Mutating a nanobody against acetoacetyl-CoA reductase

The target is acetoacetyl-CoA reductase from Pseudomonadota: MSKNALVTGAKGGIGSSITKGLVDAGYRVIATYYPSGEAKAKEWFKENNYSEDQVRLFPLDVTDAAYCQEALATLLQEEGNIDVLVNNAGITRDTTFKRMTKDQWDEVITTNLNSLFNVTQPLFAAMCERGNARIINISSVNGLKGQFGQANYSAAKAGMIGFTKAWQQKVRVLA

The starting binder is a nanobody, numbered sequentially along its chain: EVQLVESGGGLVQAGGSLRLSCVASGIDLGGFMNAWYRQPPGNERDWVATIFVDSTTYADSVKGRFTVSRDNAKNTLYLQMNSLEPEDTATYYCWDLLNQIWGQGTLVTVSS

Predicted complex (target, then binder):
Amino acid sequence: MSKNALVTGAKGGIGSSITKGLVDAGYRVIATYYPSGEAKAKEWFKENNYSEDQVRLFPLDVTDAAYCQEALATLLQEEGNIDVLVNNAGITRDTTFKRMTKDQWDEVITTNLNSLFNVTQPLFAAMCERGNARIINISSVNGLKGQFGQANYSAAKAGMIGFTKAWQQKVRVLA
Amino acid sequence: EVQLVESGGGLVQAGGSLRLSCVASGIDLGGFMNAWYRQPPGNERDWVATIFVDSTTYADSVKGRFTVSRDNAKNTLYLQMNSLEPEDTATYYCWDLLNQIWGQGTLVTVSS
């Protein structure tokens, strides 16, 4: 039985560790990268000595709902199933709240929170039909505590935790 | 302050059993992925078993003989090793993916 995992923002940081752990556990990992970052994604693939049977690089802009809908529908057709979804993509735009621009706020909310809808919704029905699928939303330890200069990041991560709790009954979800 | 501490290793005769424990402090283990690896003398570290949420997977060499489990109340990862063979001799390490941390290892020696 093929075991497929989709990891958003797989290159760098904890995303690299998640990808390696899943490959070691026998998953084929679809590792996403932001579309303009193909060259760096290919370097990352080579540096980690992955094979095409272990890791598939997949361009995905998690902030673009229409893009995600089309790309992920195609992915499901090609791969047949997604057994694990790891929503890991995220950014920071740290500044004090009084200095925070609307753009800095919107960028973090769009990338870190809205991406949950954009990526999860197109896959949800198929993952529910599998009956044993897992959705894992990566949240920092600071998501509920807040950090100075990270009001936008903390709000997005707290929203992720609330989103995760809203539908735990239908899919096993970890934050 | 965050650490994983393995215990339960030792010398055992072939065919015997051991149960390894990995106690976490400063973090909670029960959230995502934990694994056991082993490093035989003079060799590289090899994957042994993974517990991912409720699912377990095993290397072919240990399948049917080893069982990985996790007790969230005790914040402890276990490896039950049955029907031990001399080839199982290694230092065993536990690993937590989310915090990217390894234990210091516990030595298992299986005599013929």
């Amino acid at each position: 039985m093929s075991k497929n995992a989709l990891v958003t923002g797989a290159k760098g940081g904890i995303g690299s560790s998640i990808t390696k752990g899943l490959v070691d556990a026998g998953y084929r990992v679809i590792a996403t990268y932001y579309p303009s970052g193909e060259a760096k994604a290919k370097e990352w693939f080579k540096e980690n000595n992955y094979s095409e049977d272990q890791v598939r690089l997949f361009p995905l802009d998690v902030t673009d709902a229409a893009y995600c809908q089309e790309a992920l529908a195609t992915l499901l057709q090609e791969e047949g199933n997604i057994d694990v979804l790891v929503n890991n993509a995220g950014i920071t735009r740290d500044t004090t709240f009084k200095r925070m621009t609307k753009d800095q706020w919107d960028e973090v909310i769009t990338t870190n929170l809205n991406s949950l809808f954009n990526v999860t919704q197109p896959l949800f029905a198929a993952m529910c039909e599998r009956g044993n699928a897992r959705i894992i939303n990566i949240s920092s330890v600071n998501g509920l505590k807040g950090q100075f200069g990270q009001a936008n990041y903390s709000a997005a991560k707290a929203g992720m935790i609330g989103f995760t709790k809203a539908w735990q009954q239908k899919v096993r979800v970890l934050a | 302050e965050v650490q994983l501490v393995e215990s339960g290793g030792g010398l055992v005769q072939a065919g015997g059993s051991l149960r390894l424990s990995c106690v976490a402090s400063g973090i909670d283990l029960g959230g995502f992925m934990n694994a056991w690896y082993r490093q035989p003398p003079g060799n590289e570290r090899d994957w042994v078993a993974t517990i991912f949420v409720d699912s377990t997977t095993y290397a072919d060499s240990v399948k049917g003989r080893f069982t990985v489990s996790r007790d969230n109340a005790k914040n402890t990862l276990y490896l039950q090793m049955n029907s031990l063979e001399p080839e199982d001799t290694a230092t065993y390490y536990c690993w937590d993916l989310l915090n990217q941390i390894w234990g210091q290892g516990t030595l298992v020696t299986v005599s013929s």

Every structure and outcome here is a computed prediction, not a laboratory measurement.

1. For the W95T variant, binding to the target probably persists unchanged. In the starting design, the binder's W95 in CDR3 rests against G21 of a target helix, whereas the much smaller threonine makes no lasting contact. The binder's L97 gives up its packing on target S17 and I18 but gains a backbone hydrogen bond to S17, and its Y37 settles against target D24. These gains may offset the losses. The starting design remains the template, the best design so far, on which the next variant is built.

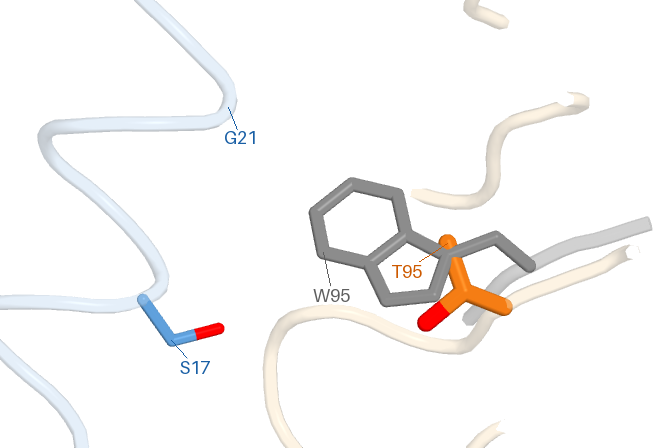
W95T near target S17 and G21, with the old side chain in gray, the new one in orange and target residues in blue. Only one of the repeated predictions is pictured each time, with dashes for its possible hydrogen bonds; the text follows the consensus of the predictions, so the two can differ.

2. With G31N, the predicted hold of the binder on the target is essentially unchanged. Glycine at this CDR1 position only grazes target L174, and asparagine does the same. The added amide seems to find no useful partner at the edge of the interface, and the mutation is not kept.

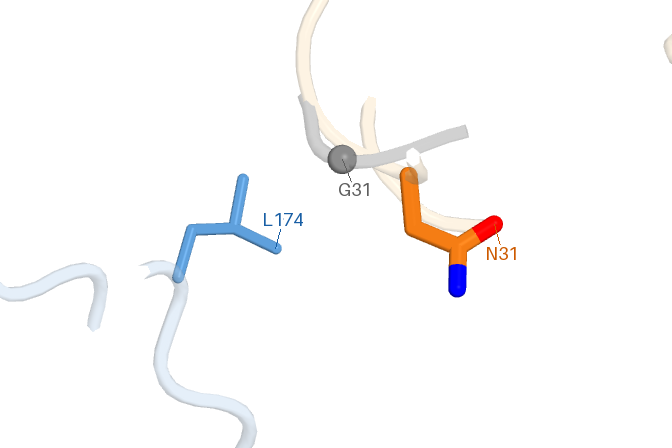
G31N beside target L174.

3. The G31V + D54N variant is set against the template, and its predicted binding is found to be inferior. In the template, the binder's G31 brushes target L174, while D54 in CDR2 forms salt bridges with target R134 and R172. The variant has no reliable modelled pose. Asparagine lacks the charge that pairs with these arginines, and a branched valine restricts the backbone more than glycine does. Either could be responsible, and both are dropped.

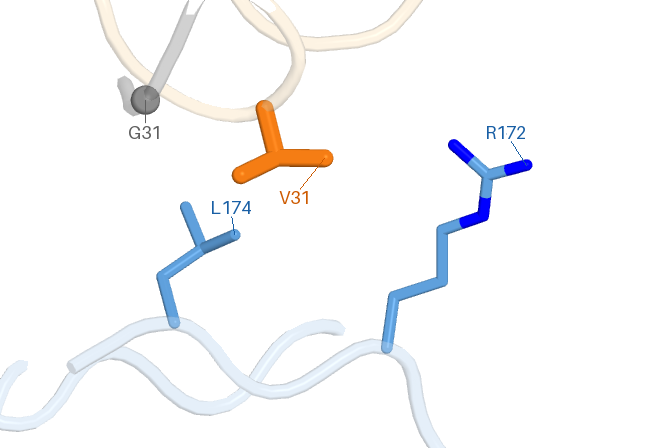
G31V with target R172 and L174.

4. For the F52Y variant, binding to the target probably deteriorates. The binder's F52, in CDR2, lies against the hydrophobic target residues L22 and V84. Tyrosine adds only a hydroxyl group, yet the variant cannot be placed with confidence. A plausible reading is that this nonpolar patch has little room for the extra atom or no hydrogen-bonding partner for it. Phenylalanine stays.

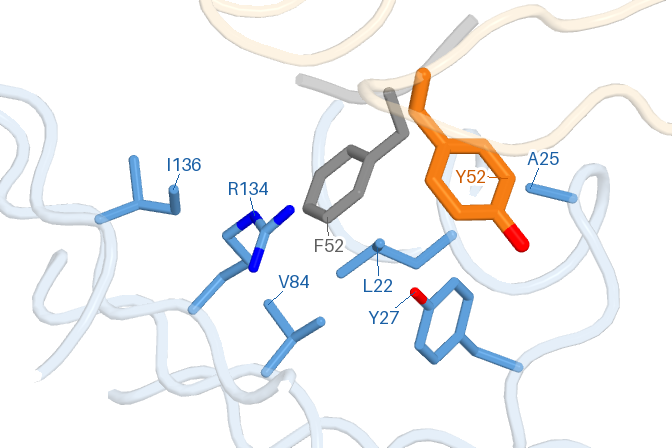
F52Y among target L22, A25, Y27, V84, R134 and I136.

5. With T50V, the predicted hold of the binder on the target loosens. T50 in the binder's CDR2 sits against A25 of a target helix, and the variant's pose is uncertain. Valine has nearly the shape of threonine, with a methyl in place of the hydroxyl. The hydroxyl may therefore matter, although the contacts with the target do not show why. The template is retained.

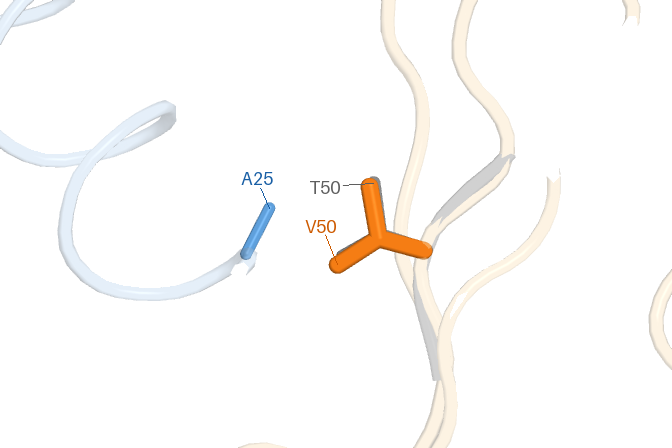
T50V near target A25, with the variant laid onto the earlier design's pose.

6. The L97A variant is set against the template, and its predicted binding is found to be superior. Leucine at this CDR3 position packs against target S17 and I18, while alanine instead forms a backbone hydrogen bond to S17. Elsewhere in the binder, M33 gains contact with target I18, Y37 with D24 and L98 with I14, although Q100 loses its hydrogen bond to S17. Removing bulk may let the surrounding residues settle more closely along the target helix. L97A joins the template.

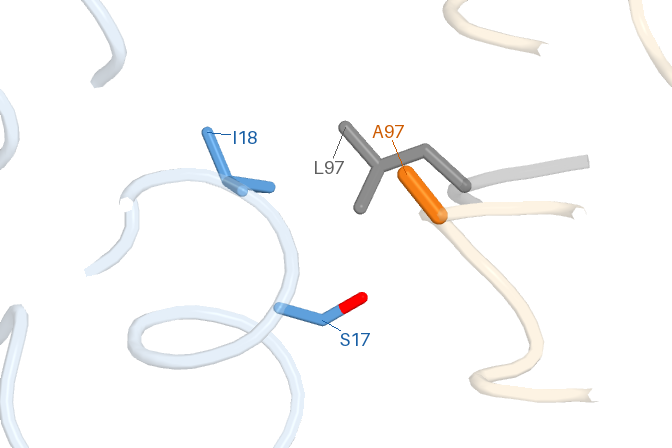
L97A beside target S17 and I18.

7. For the T50F variant, binding to the target probably deteriorates sharply. The threonine that meets target A25 gives way to a large aromatic ring, and no dependable pose emerges. Like valine, phenylalanine lacks the hydroxyl, and its greater size may also crowd the helix, which would account for the heavier penalty. T50 stays.

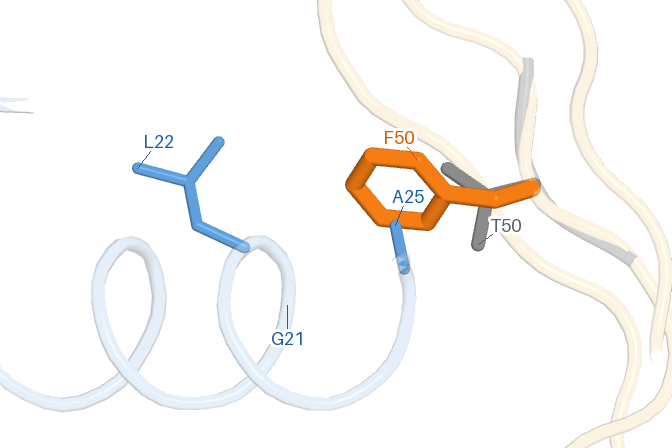
T50F near target G21, L22 and A25, with the variant laid onto the earlier design's pose.

8. With W95H, the predicted hold of the binder on the target is about the same. In the current template, the binder's W95 covers target S17 and G21. Histidine only skims S17, and the binder's L98 loses contact with target I14. A smaller aromatic ring appears to be tolerated, but it brings no advantage and is not adopted.

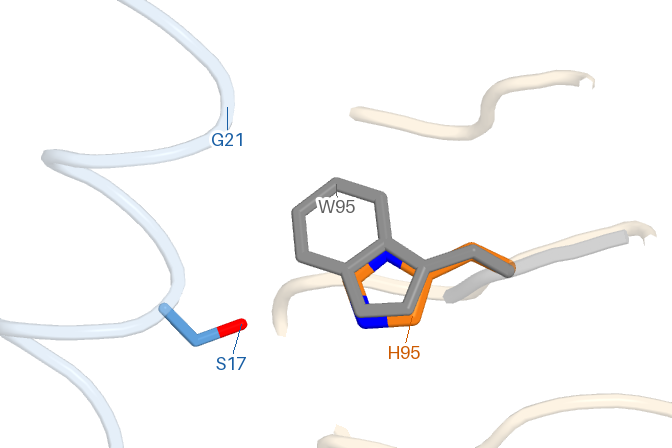
W95H beside target S17 and G21.

9. The W95T variant is set against the template, which now carries L97A, and its predicted binding is found to be far inferior. Tryptophan's packing on target S17 and G21 is replaced by no well-defined pose at all. The same mutation is neutral in variant 1, where the binder still has L97. CDR3 can apparently spare one of these bulky side chains but not both, so a mutation's effect depends on its neighbors. W95 is retained.

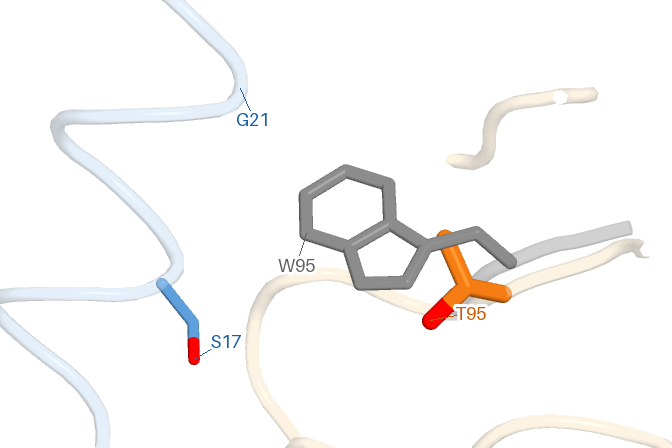
W95T beside target S17 and G21.

10. For the V53A + D54L variant, binding to the target probably deteriorates severely. In the template's CDR2, V53 lightly touches target R134 and I136, and D54 forms a salt bridge with R134. The variant cannot be positioned reliably. Alanine offers less hydrophobic surface, and leucine puts a nonpolar group where an acid meets an arginine. The damage cannot be assigned to either mutation alone, and neither is kept.

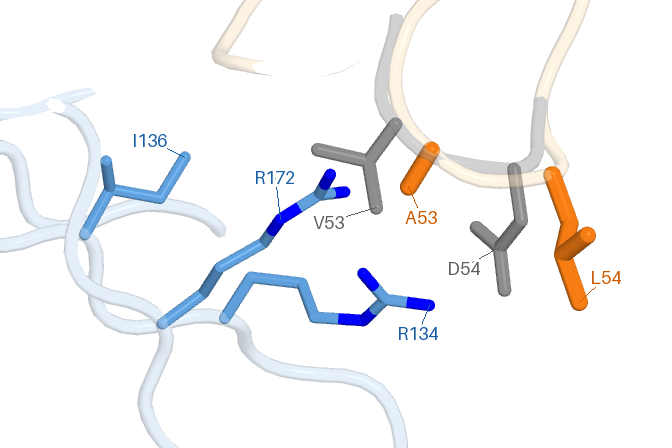
V53A + D54L near target R134, I136 and R172, with the variant laid onto the earlier design's pose.

11. With T57H, the predicted hold of the binder on the target tightens greatly. Threonine at this CDR2 position scarcely reaches target A25, whereas histidine packs against both A25 and Y27, in the loop just beyond the helix. The longer, flat side chain probably fills space that threonine leaves empty and suits the aromatic tyrosine. The binder's Q100 loses its packing on target S17, evidently at little cost. T57H is carried forward with L97A.

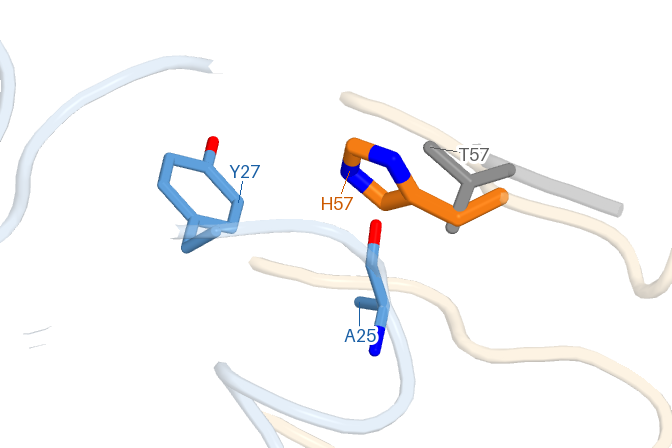
T57H beside target A25 and Y27.

12. The N99Y variant is set against the template, and its predicted binding is found to be much inferior. N99, in the binder's CDR3, has no persistent contact with the target. Tyrosine packs against target S140, L144 and A175 and hydrogen bonds to the backbone of A175, while its own backbone pairs with that of target V141. These contacts belong to a different pose, however, so they are not simply additions to the existing interface. The mutation is discarded.

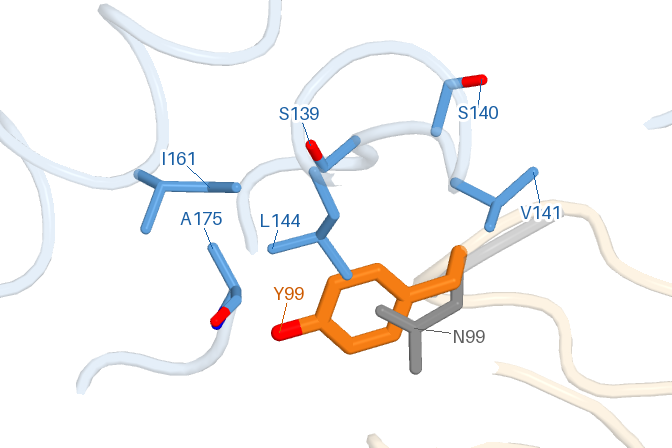
N99Y among target S139, S140, V141, L144, I161 and A175, with the old binder laid onto the new pose.

13. For the N99I variant, binding to the target probably deteriorates markedly. Where asparagine has no steady partner, isoleucine packs against target S140, V141 and L144 and makes the same backbone hydrogen bond with V141. Again the pose changes. Both replacements are more hydrophobic than asparagine, which suggests that such a side chain draws the binder toward this patch and into a poorer overall fit. N99 stays.

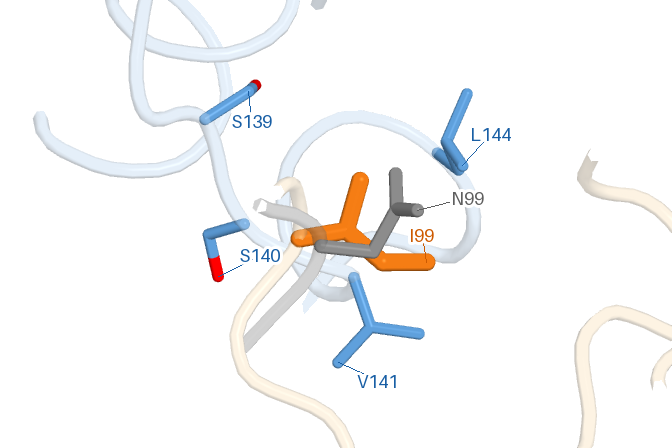
N99I among target S139, S140, V141 and L144, with the old binder laid onto the new pose.

14. With D54E, the predicted hold of the binder on the target loosens. Aspartate and glutamate both form salt bridges with target R134 and R172, so the contacts do not explain the decline. Glutamate's longer, more flexible side chain may be costlier to fix in place. Matching the charge appears insufficient, and aspartate is retained.

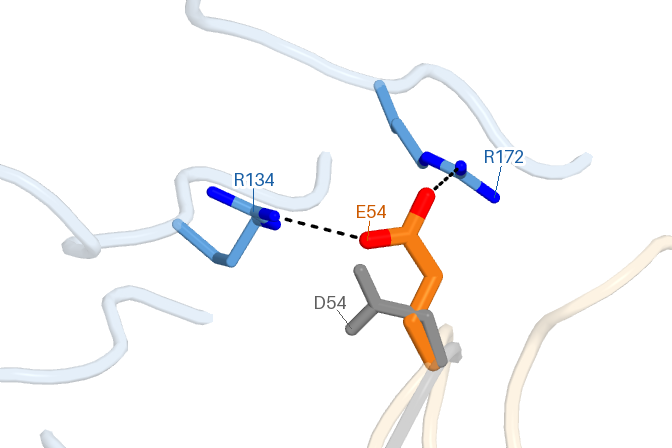
D54E beside target R134 and R172.

15. The F52L + S55L variant is set against the template, and its predicted binding is found to be superior. In the binder's CDR2, F52 contacts target L22, Y27, V84 and I136, of which L52 keeps Y27 and V84. S55 has no stable contact, while L55 packs against target R134, perhaps along the nonpolar part of its side chain. The binder's H57 gains packing on target K3 and a hydrogen bond to Y27, and its Q100 regains contact with target S17. The loop may fit better overall, but neither mutation is tested alone, so the credit belongs to the pair. Both are kept.

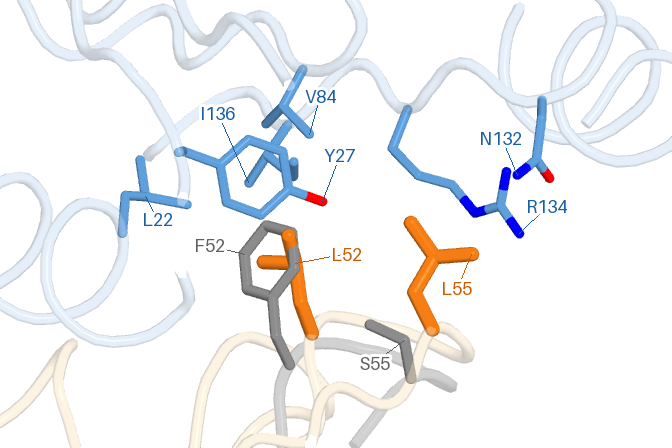
F52L + S55L among target L22, Y27, V84, N132, R134 and I136.

The best design carries F52L + S55L + T57H + L97A. It has a confidently modelled interface and is predicted to bind far better than the starting design.

Its sequence is: EVQLVESGGGLVQAGGSLRLSCVASGIDLGGFMNAWYRQPPGNERDWVATILVDLTHYADSVKGRFTVSRDNAKNTLYLQMNSLEPEDTATYYCWDALNQIWGQGTLVTVSS

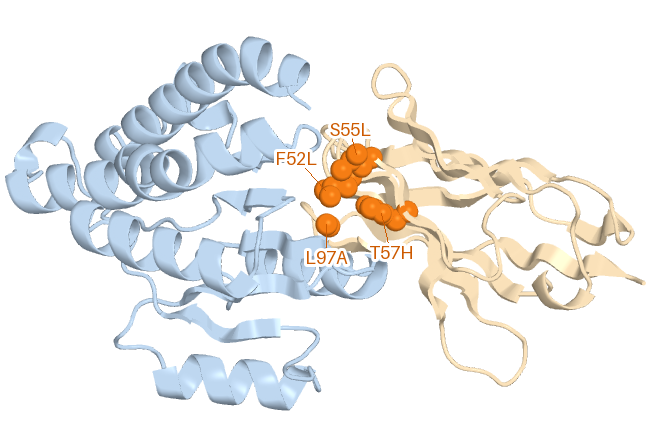
The final complex, with the target in pale blue, the binder in pale orange and the side chains that differ from the start as orange spheres.

The predictions favor a binder that covers the target's helical surface from G13 to A25 and the neighboring strands. Nonpolar side chains carry much of this interface: the binder's F32 meets target I18, I136 and I138, M33 meets I18, G21 and L22, and L98 meets I138. In the framework, W47 lies against target D24 and A25, and Y37 hydrogen bonds to K20 and D24. These binder positions are not varied, so their roles rest on modelled contacts alone.

In CDR3, where Q100 lies along target G13, I14 and S17, the favored arrangement is a small residue at 97 together with an aromatic ring at 95. In CDR2, it is threonine at 50 against target A25, histidine at 57 against A25 and Y27, and aspartate at 54 paired with R134. Valine at 53 meets target I136, and leucines at 52 and 55, supported only as a pair, cover Y27, V84 and R134.

The predictions disfavor replacing the binder's T50 with valine or phenylalanine, adding a hydroxyl at 52, lengthening the acid at 54, and reducing 95 to threonine once 97 is alanine. Both double mutations that remove the charge at 54 also fare poorly. At 99, they favor the polar asparagine over larger hydrophobic residues, whose new contacts come with a different pose and much weaker expected binding.